# Nanobody variants against an L,D-TPase catalytic domain-containing protein

The target is an L,D-TPase catalytic domain-containing protein from Gammaproteobacteria.

Target sequence: MKHKLIVVPFCLSAVACAPTDPSTMVVDDAGYTHYTMHYTMDNKGSSYFPEKRPATGRKVFIFDPKATAWAAYDAQGNRVKTGSASGGKDFCEDVGRPCRTVTGTFRVYSKKGEECTSSIYPIETNGGAKMPYCMHFNGGYSIHGAYEVPNYNASHGCVRVLPSAAKWLNENFVDVGTTVIVKPYN

Starting nanobody, numbered sequentially along the chain: QLQLVETGGGLVKPGGSLRLSCVVSGFLDDGDYLAWVRQAPGKELEWVSDILINNGQKYYADSVKGRFTISTDNAKNTLYLQMSSLKPEDTAVYYCARLRGGDIMRFDYWGQGTQVTVSS

Modelled complex:
């Protein structure tokens, strides 16, 4: 028997599942990686994203779906932090349409704290799925905290980040007007 | 209240062309899409194409790529679907619909539909 415990969120195969209770651990050799610790923050993408970008005079959040990672840059183009992210998957069977995160350049227009919830998901309850520290940048598209941030794009289109990353982004980095760049999937 | 009204359906021979129109009244968010969805007789709804209101990015189902073109005329509040190289399997009722993006990814407003029939 391997020494690692397999911790499986029950709805993972449907990729619509988010834990509603205390999180569970996922074994890293299962082809999927799930981060379930509330205060864990990683630095995924620190070797992928450049340390410097052209200065824009605005803070920039970049999500790259190819890397399943995000980076935060200050107004002078210096990289401040990176971390794991999971964006929209290629196709949402429940919608019958591709659901990749909208790509391009946007601005954060709204933020909410820990209390942020979806008005639609889960469909079974007409919303109520937790989206802590949500930062909306284009209609219903947001960056938000999630317990399940696998190493592949798994959402209906929002950018999931680890809970400690979402808190830091929301409280210490992102303002209304911060630039959001979603890079192409290919 | 959003309303969507399709026109332009009809009978066309294989290889022919047709342009569908959808007049939109009401408010659209930048994160919304205007979409064409079709239903062939006895089949499930099939997404055809949509366009993001924010920046005009266009998306197509593989079955229609290279044959169909989606566009908007903002001065007329109208969505178009230019269909060319039509095939019998394109026969369907075509609906104009609003797709909400992001954490609300769902079709929530529908037009009445317009019939397209491709036959000899």
């Amino acid at each position: 028997m391997k020494h690692k415990l397999i911790v499986v969120p029950f709805c993972l195969s449907a990729v619509a599942c988010a834990p509603t209770d205390p999180s569970t651990m996922v074994v890293d050799d299962a082809g999927y990686t799930h981060y379930t610790m509330h205060y864990t923050m990683d630095n995924k993408g620190s070797s992928y994203f450049p340390e410097k970008r052209p200065a824009t005079g605005r803070k920039v959040f970049i999500f790259d779906p190819k890397a399943t990672a995000w980076a935060a840059y200050d107004a002078q183009g210096n990289r401040v932090k990176t971390g794991s992210a999971s964006g929209g998957k290629d196709f949402c069977e429940d919608v019958g349409r591709p659901c990749r995160t909208v790509t391009g350049t946007f601005r954060v227009y709204s933020k909410k704290g820990e209390e942020c919830t979806s008005s639609i998901y889960p469909i079974e309850t007409n919303g109520g799925a937790k989206m802590p520290y949500c930062m909306h940048f284009n209609g219903g598209y947001s960056i938000h905290g999630a317990y399940e941030v696998p190493n592949y794009n798994a959402s209906h289109g929002c950018v999931r980040v680890l809970p400690s990353a979402a808190k830091w982004l929301n409280e210490n980095f992102v303002d209304v007007g911060t630039t959001v760049i979603v890079k192409p999937y290919n | 209240q959003l309303q969507l009204v399709e026109t332009g359906g009809g009978l066309v021979k294989p290889g022919g062309s047709l342009r569908l129109s959808c007049v939109v009244s009401g408010f659209l968010d930048d994160g919304d899409y205007l979409a064409w969805v079709r239903q062939a007789p006895g089949k499930e709804l099939e997404w055809v194409s949509d366009i993001l209101i924010n920046n005009g990015q266009k998306y197509y189902a593989d079955s229609v790529k290279g044959r169909f073109t989606i566009s908007t005329d903002n001065a007329k509040n109208t969505l178009y679907l230019q269909m060319s190289s039509l095939k019998p399997e394109d026969t369907a009722v075509y609906y104009c619909a609003r797709l909400r993006g992001g954490d609300i990814m769902r079709f929530d407003y529908w037009g009445q539909g317009t019939q397209v029939t491709v036959s000899s």

All structures and binding effects described here are computed predictions, not measurements.

## 1. G31->E + G102->T

With these CDR1 and CDR3 swaps, the nanobody is predicted to bind far worse. Both glycines lie close to target Y141, and the variant has no reliable pose. Larger side chains may not fit, though either swap could be responsible. The starting design remains the current lead.

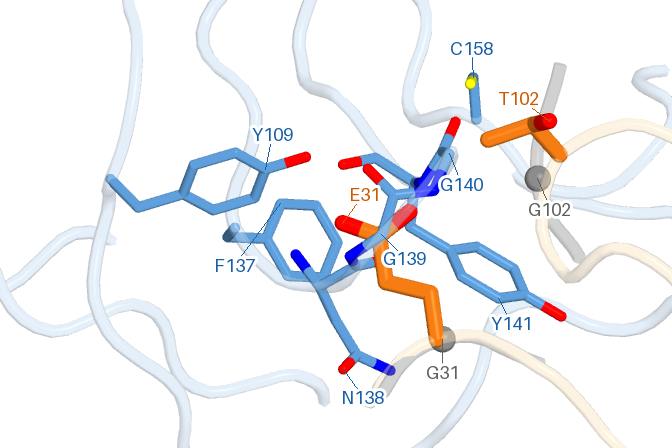
G31->E and G102->T overlaid on the earlier pose near target G139, G140 and Y141, with old side chains gray, new ones orange and target residues blue. Here and below, any dashes link polar atoms that lie close in one sampled model; only those that persist from model to model count as bonds in the text.

## 2. Y59->W + F107->Y

This pair ranks better and becomes the current lead. In CDR2, Y59 only grazes target R97, whereas W59 rests against target P98. Binder position 107 stays marginal to target V95. A broad indole suits a proline ring, but its contribution is not isolated.

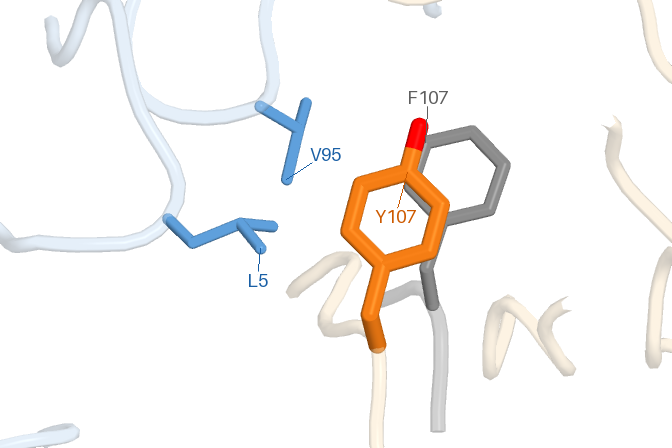
F107->Y with target L5 and V95.

## 3. G101->V + D103->R

Together, these CDR3 swaps are predicted to weaken binding, so neither is kept. V101 presses against target Y141. R103 trades the aspartate's hydrogen bond to target S118 for one to the K130 backbone, and adds packing against Y121. The added contacts do not explain the decline.

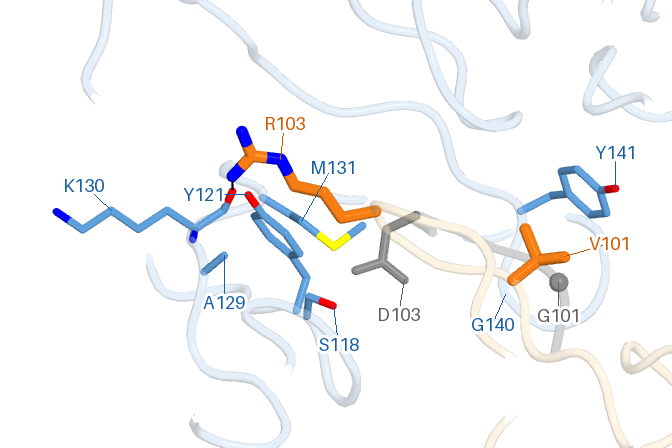
G101->V and D103->R among target Y121, K130, M131 and Y141.

## 4. Q57->F + I104->R

The variant is expected to be a weaker binder, and the lead stands. F57 in CDR2 gains packing against target V102, while R104 in CDR3 keeps target Y121 and H156 but loses I120. A charge may suit this largely nonpolar patch poorly, although F57 could also contribute.

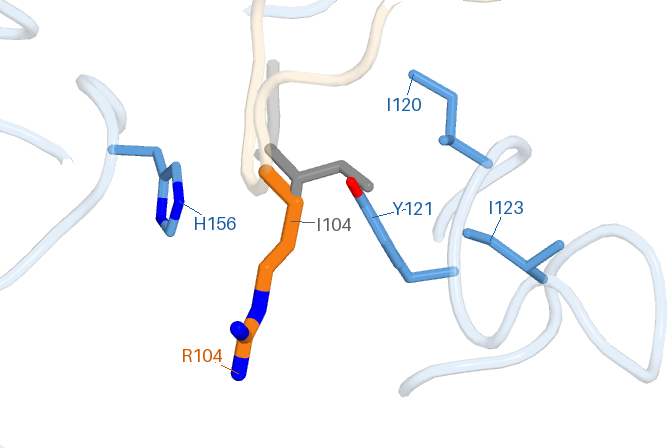
I104->R beside target I120, Y121, I123 and H156.

## 5. D103->T + Y107->I

By the model, this variant is far less likely to bind, and it is dropped. In the lead, D103 hydrogen-bonds to target S118 and lies against M131, while binder Y107 only brushes target V95. No dependable pose emerges to show what the two branched replacements do.

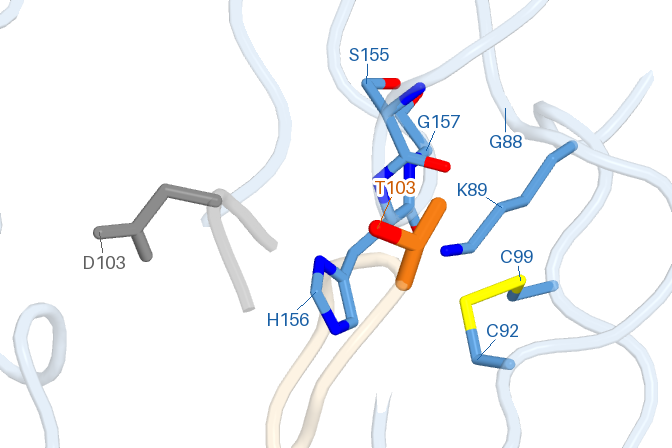
D103->T overlaid on the earlier pose, with target C99, S155 and H156.

## 6. M105->F

This single CDR3 swap ranks far worse, so methionine stays. M105 fits against target V95, R97 and C99. Phenylalanine loses the R97 contact, and binder D103 loses its hydrogen bond to target S118. A rigid ring probably cannot follow the surface as flexible methionine does.

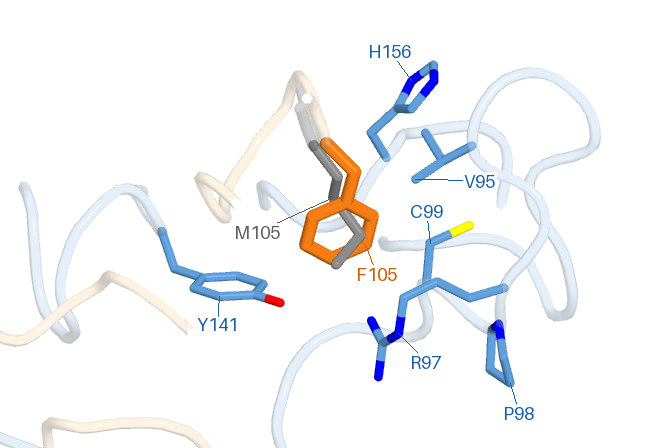
M105->F with target V95, R97 and C99.

## 7. D30->Y + D50->G

Predicted binding is far worse with this pair, which is set aside. Binder D30 is peripheral, near target N138, but D50 in CDR2 forms a salt bridge with target R97. Removing that charge pair is the likelier cause, though the swaps come together and the variant cannot be placed reliably.

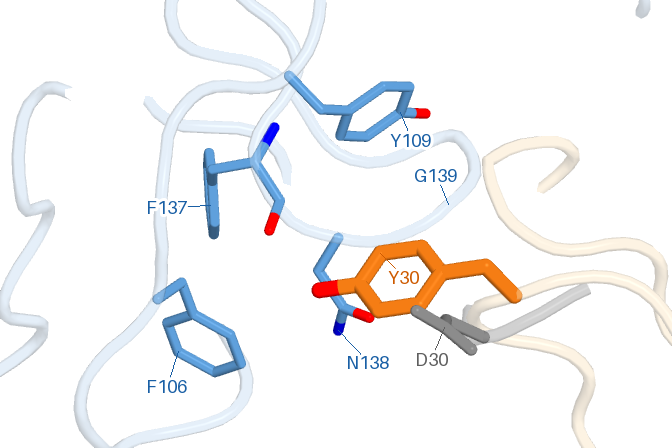
D30->Y overlaid on the earlier pose near target F106, F137 and N138.

## 8. G102->S

Serine here is predicted to weaken binding, and the lead keeps glycine. G102 skims target G140, Y141 and H156 through C158, while S102 packs against G140. Even a small side chain may crowd this spot or restrict the backbone shape of CDR3.

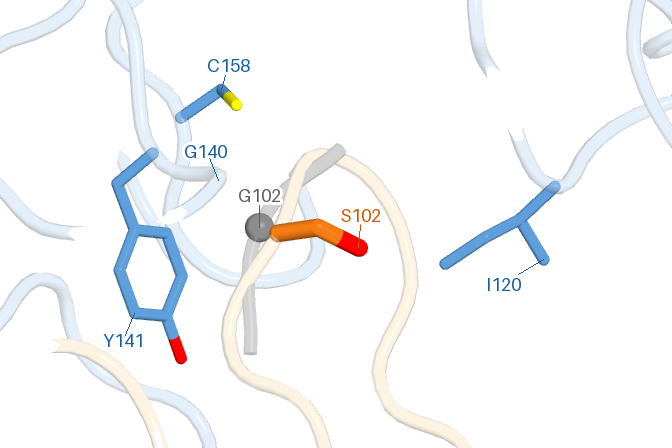
G102->S beside target G140, Y141 and C158.

## 9. I104->F

The model makes this variant more likely to bind, and it becomes the current lead. F104 keeps target Y121 and exchanges I120 and H156 for S118 and A129. Binder D103 loses its hydrogen bond to target S118 but gains a backbone one to H156. The benefit may come from the ring or from this local rearrangement.

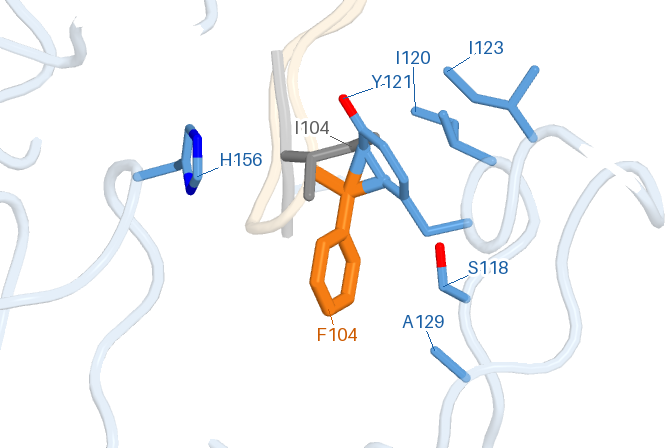
I104->F among target S118, I120, Y121 and A129.

## 10. G101->D + G102->K

A far weaker binder is expected from these swaps, leaving the lead unchanged. Both glycines sit lightly against target G140 and Y141, and the variant finds no convincing pose. Bulk, charge and lost backbone freedom are all plausible costs.

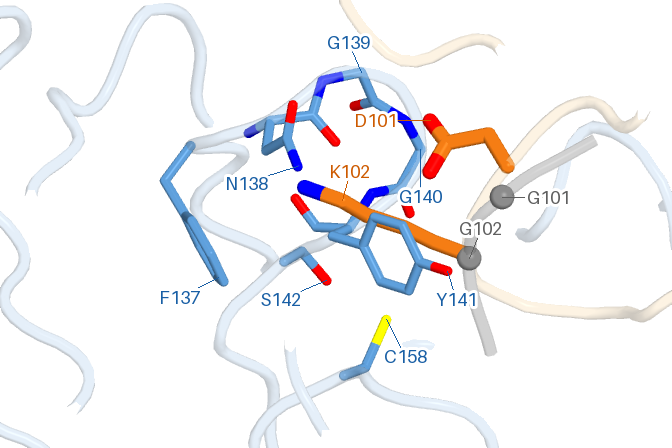
G101->D and G102->K overlaid on the earlier pose near target G140, Y141 and C158.

## 11. Y33->D + W59->Q

This combination ranks far worse and is not carried forward. Y33 in CDR1 both packs against and hydrogen-bonds to target Y141, whereas D33 holds no lasting contact. Q59 touches target P98, where the lead's W59 touches V102. Losing either aromatic side chain could explain the fall.

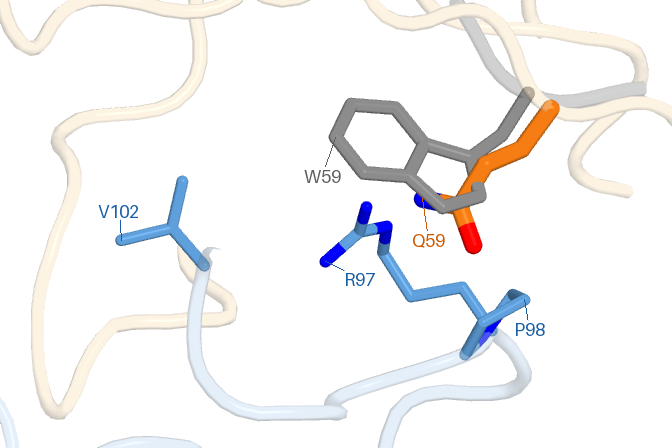
W59->Q with target R97, P98 and V102.

## 12. I53->V + F104->I

This variant is predicted to bind better and takes over as the current lead. I104 nestles against target I120, Y121, I123 and H156, while binder position 53 makes no persistent contact before or after.

Only V53 separates this sequence from the lower-ranked variant 2, so valine appears to help indirectly, perhaps by adjusting CDR2. The result does not show that isoleucine beats phenylalanine at 104.

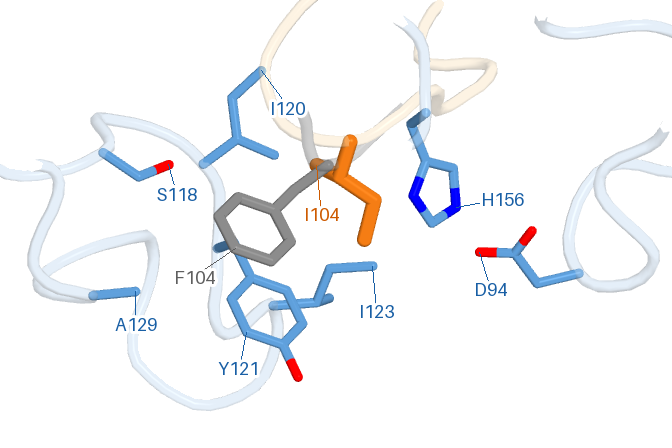
F104->I among target I120, Y121, I123 and H156.

## 13. Y33->Q + I104->T

These swaps are predicted to weaken binding, and the lead holds. Q33 preserves the hydrogen bond to target Y141 but not the packing, and T104 retains only target I120. New hydrogen bonds from binder N55 and Q57 to target T103 apparently cannot offset the contacts lost.

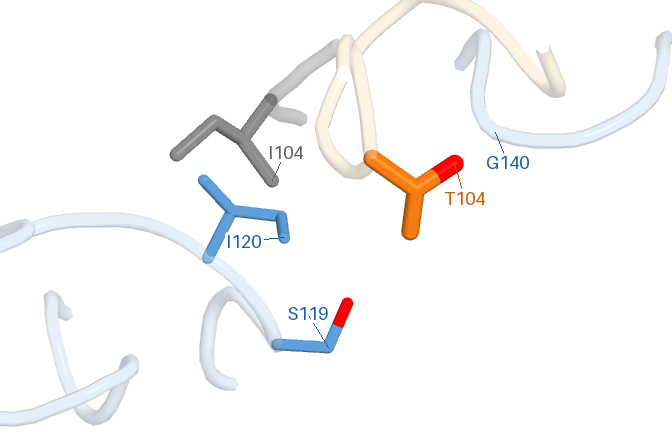
I104->T near target S119 and I120, with the earlier binder overlaid on the new pose.

## 14. D103->R

On its own, this swap ranks better, giving a new lead. R103 keeps target M131, replaces the S118 hydrogen bond with packing against S118 and Y121, and hydrogen-bonds to the K130 backbone. Arginine's long stem and hydrogen-donating tip seem well suited here. This points to G101->V as the liability in variant 3, although the backgrounds also differ at binder position 53.

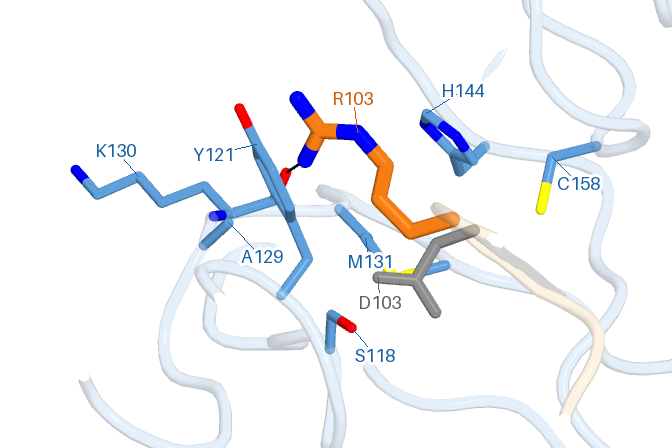
D103->R among target S118, Y121, K130 and M131.

## 15. G31->N + Y33->R

With both CDR1 swaps, modelled binding becomes far less likely, and neither is retained. They add a side chain beside target N138 through Y141 and remove the ring that rests on Y141. Without a trustworthy pose, their effects cannot be told apart.

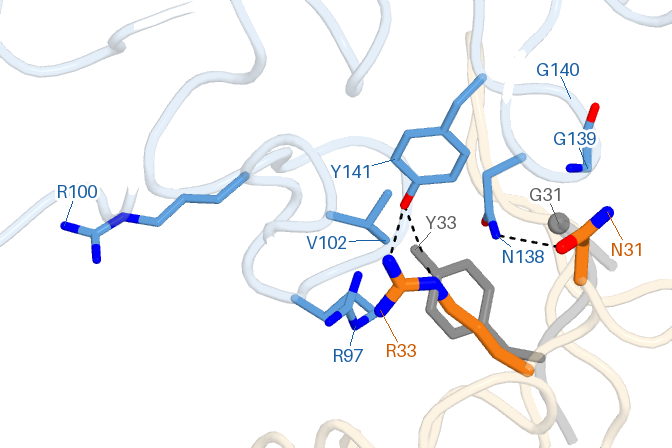
G31->N and Y33->R with target R97, N138, G139 and Y141.

## 16. G31->H

Histidine is expected to make a far weaker binder, so the lead is unchanged. Where glycine makes only glancing contact, H31 packs against target G139 and hydrogen-bonds to its backbone. However, binder N54 loses packing with target N138, and binder R103 with target S118 and Y121. Accommodating the ring may disturb the wider interface.

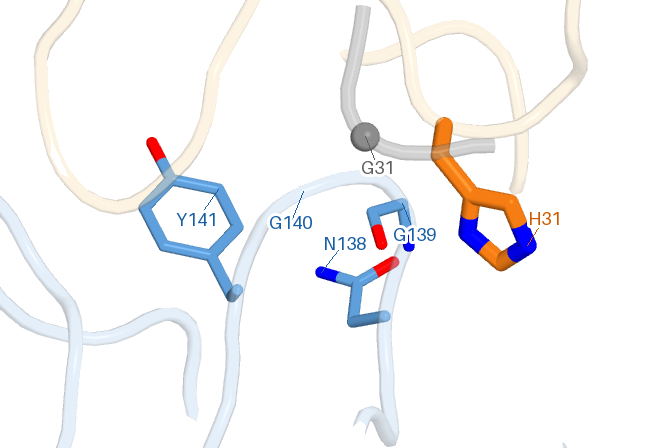
G31->H beside target N138, G139, G140 and Y141.

## What this target wants from a binder

Variant 14 is the best overall. It carries I53->V + Y59->W + D103->R + F107->Y, ranks far better than the start and has a confidently predicted interface.

Final sequence: QLQLVETGGGLVKPGGSLRLSCVVSGFLDDGDYLAWVRQAPGKELEWVSDILVNNGQKWYADSVKGRFTISTDNAKNTLYLQMSSLKPEDTAVYYCARLRGGRIMRYDYWGQGTQVTVSS

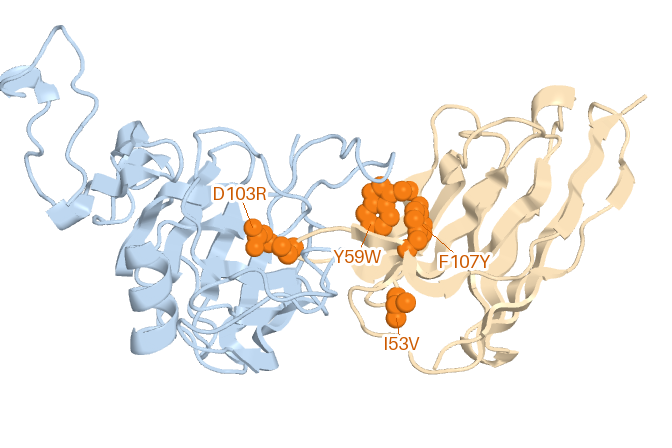
The final complex, with the target pale blue, the binder pale orange and side chains that differ from the start as orange spheres.

The predictions favor a CDR3 with arginine at 103 reaching the target K130 backbone, a sizeable hydrophobic residue at 104 (isoleucine or phenylalanine) against target Y121, and flexible methionine at 105 against target V95, R97 and C99.

Elsewhere, they favor an acidic D50 paired with target R97, aromatic Y33 against target Y141, and W47 and W59 around target P98, with V53 as indirect support. Binder L52 against target V102 and N54 against target F106 and N138 extend the interface, though these two positions, like W47, are never varied.

The predictions also favor keeping binder glycines 31, 101 and 102, since every variant that replaces one ranks lower, even when it adds contacts. They argue against phenylalanine at 105 and, on the less certain evidence of paired swaps, against polar or charged residues at 104 and the loss of Y33 or D50.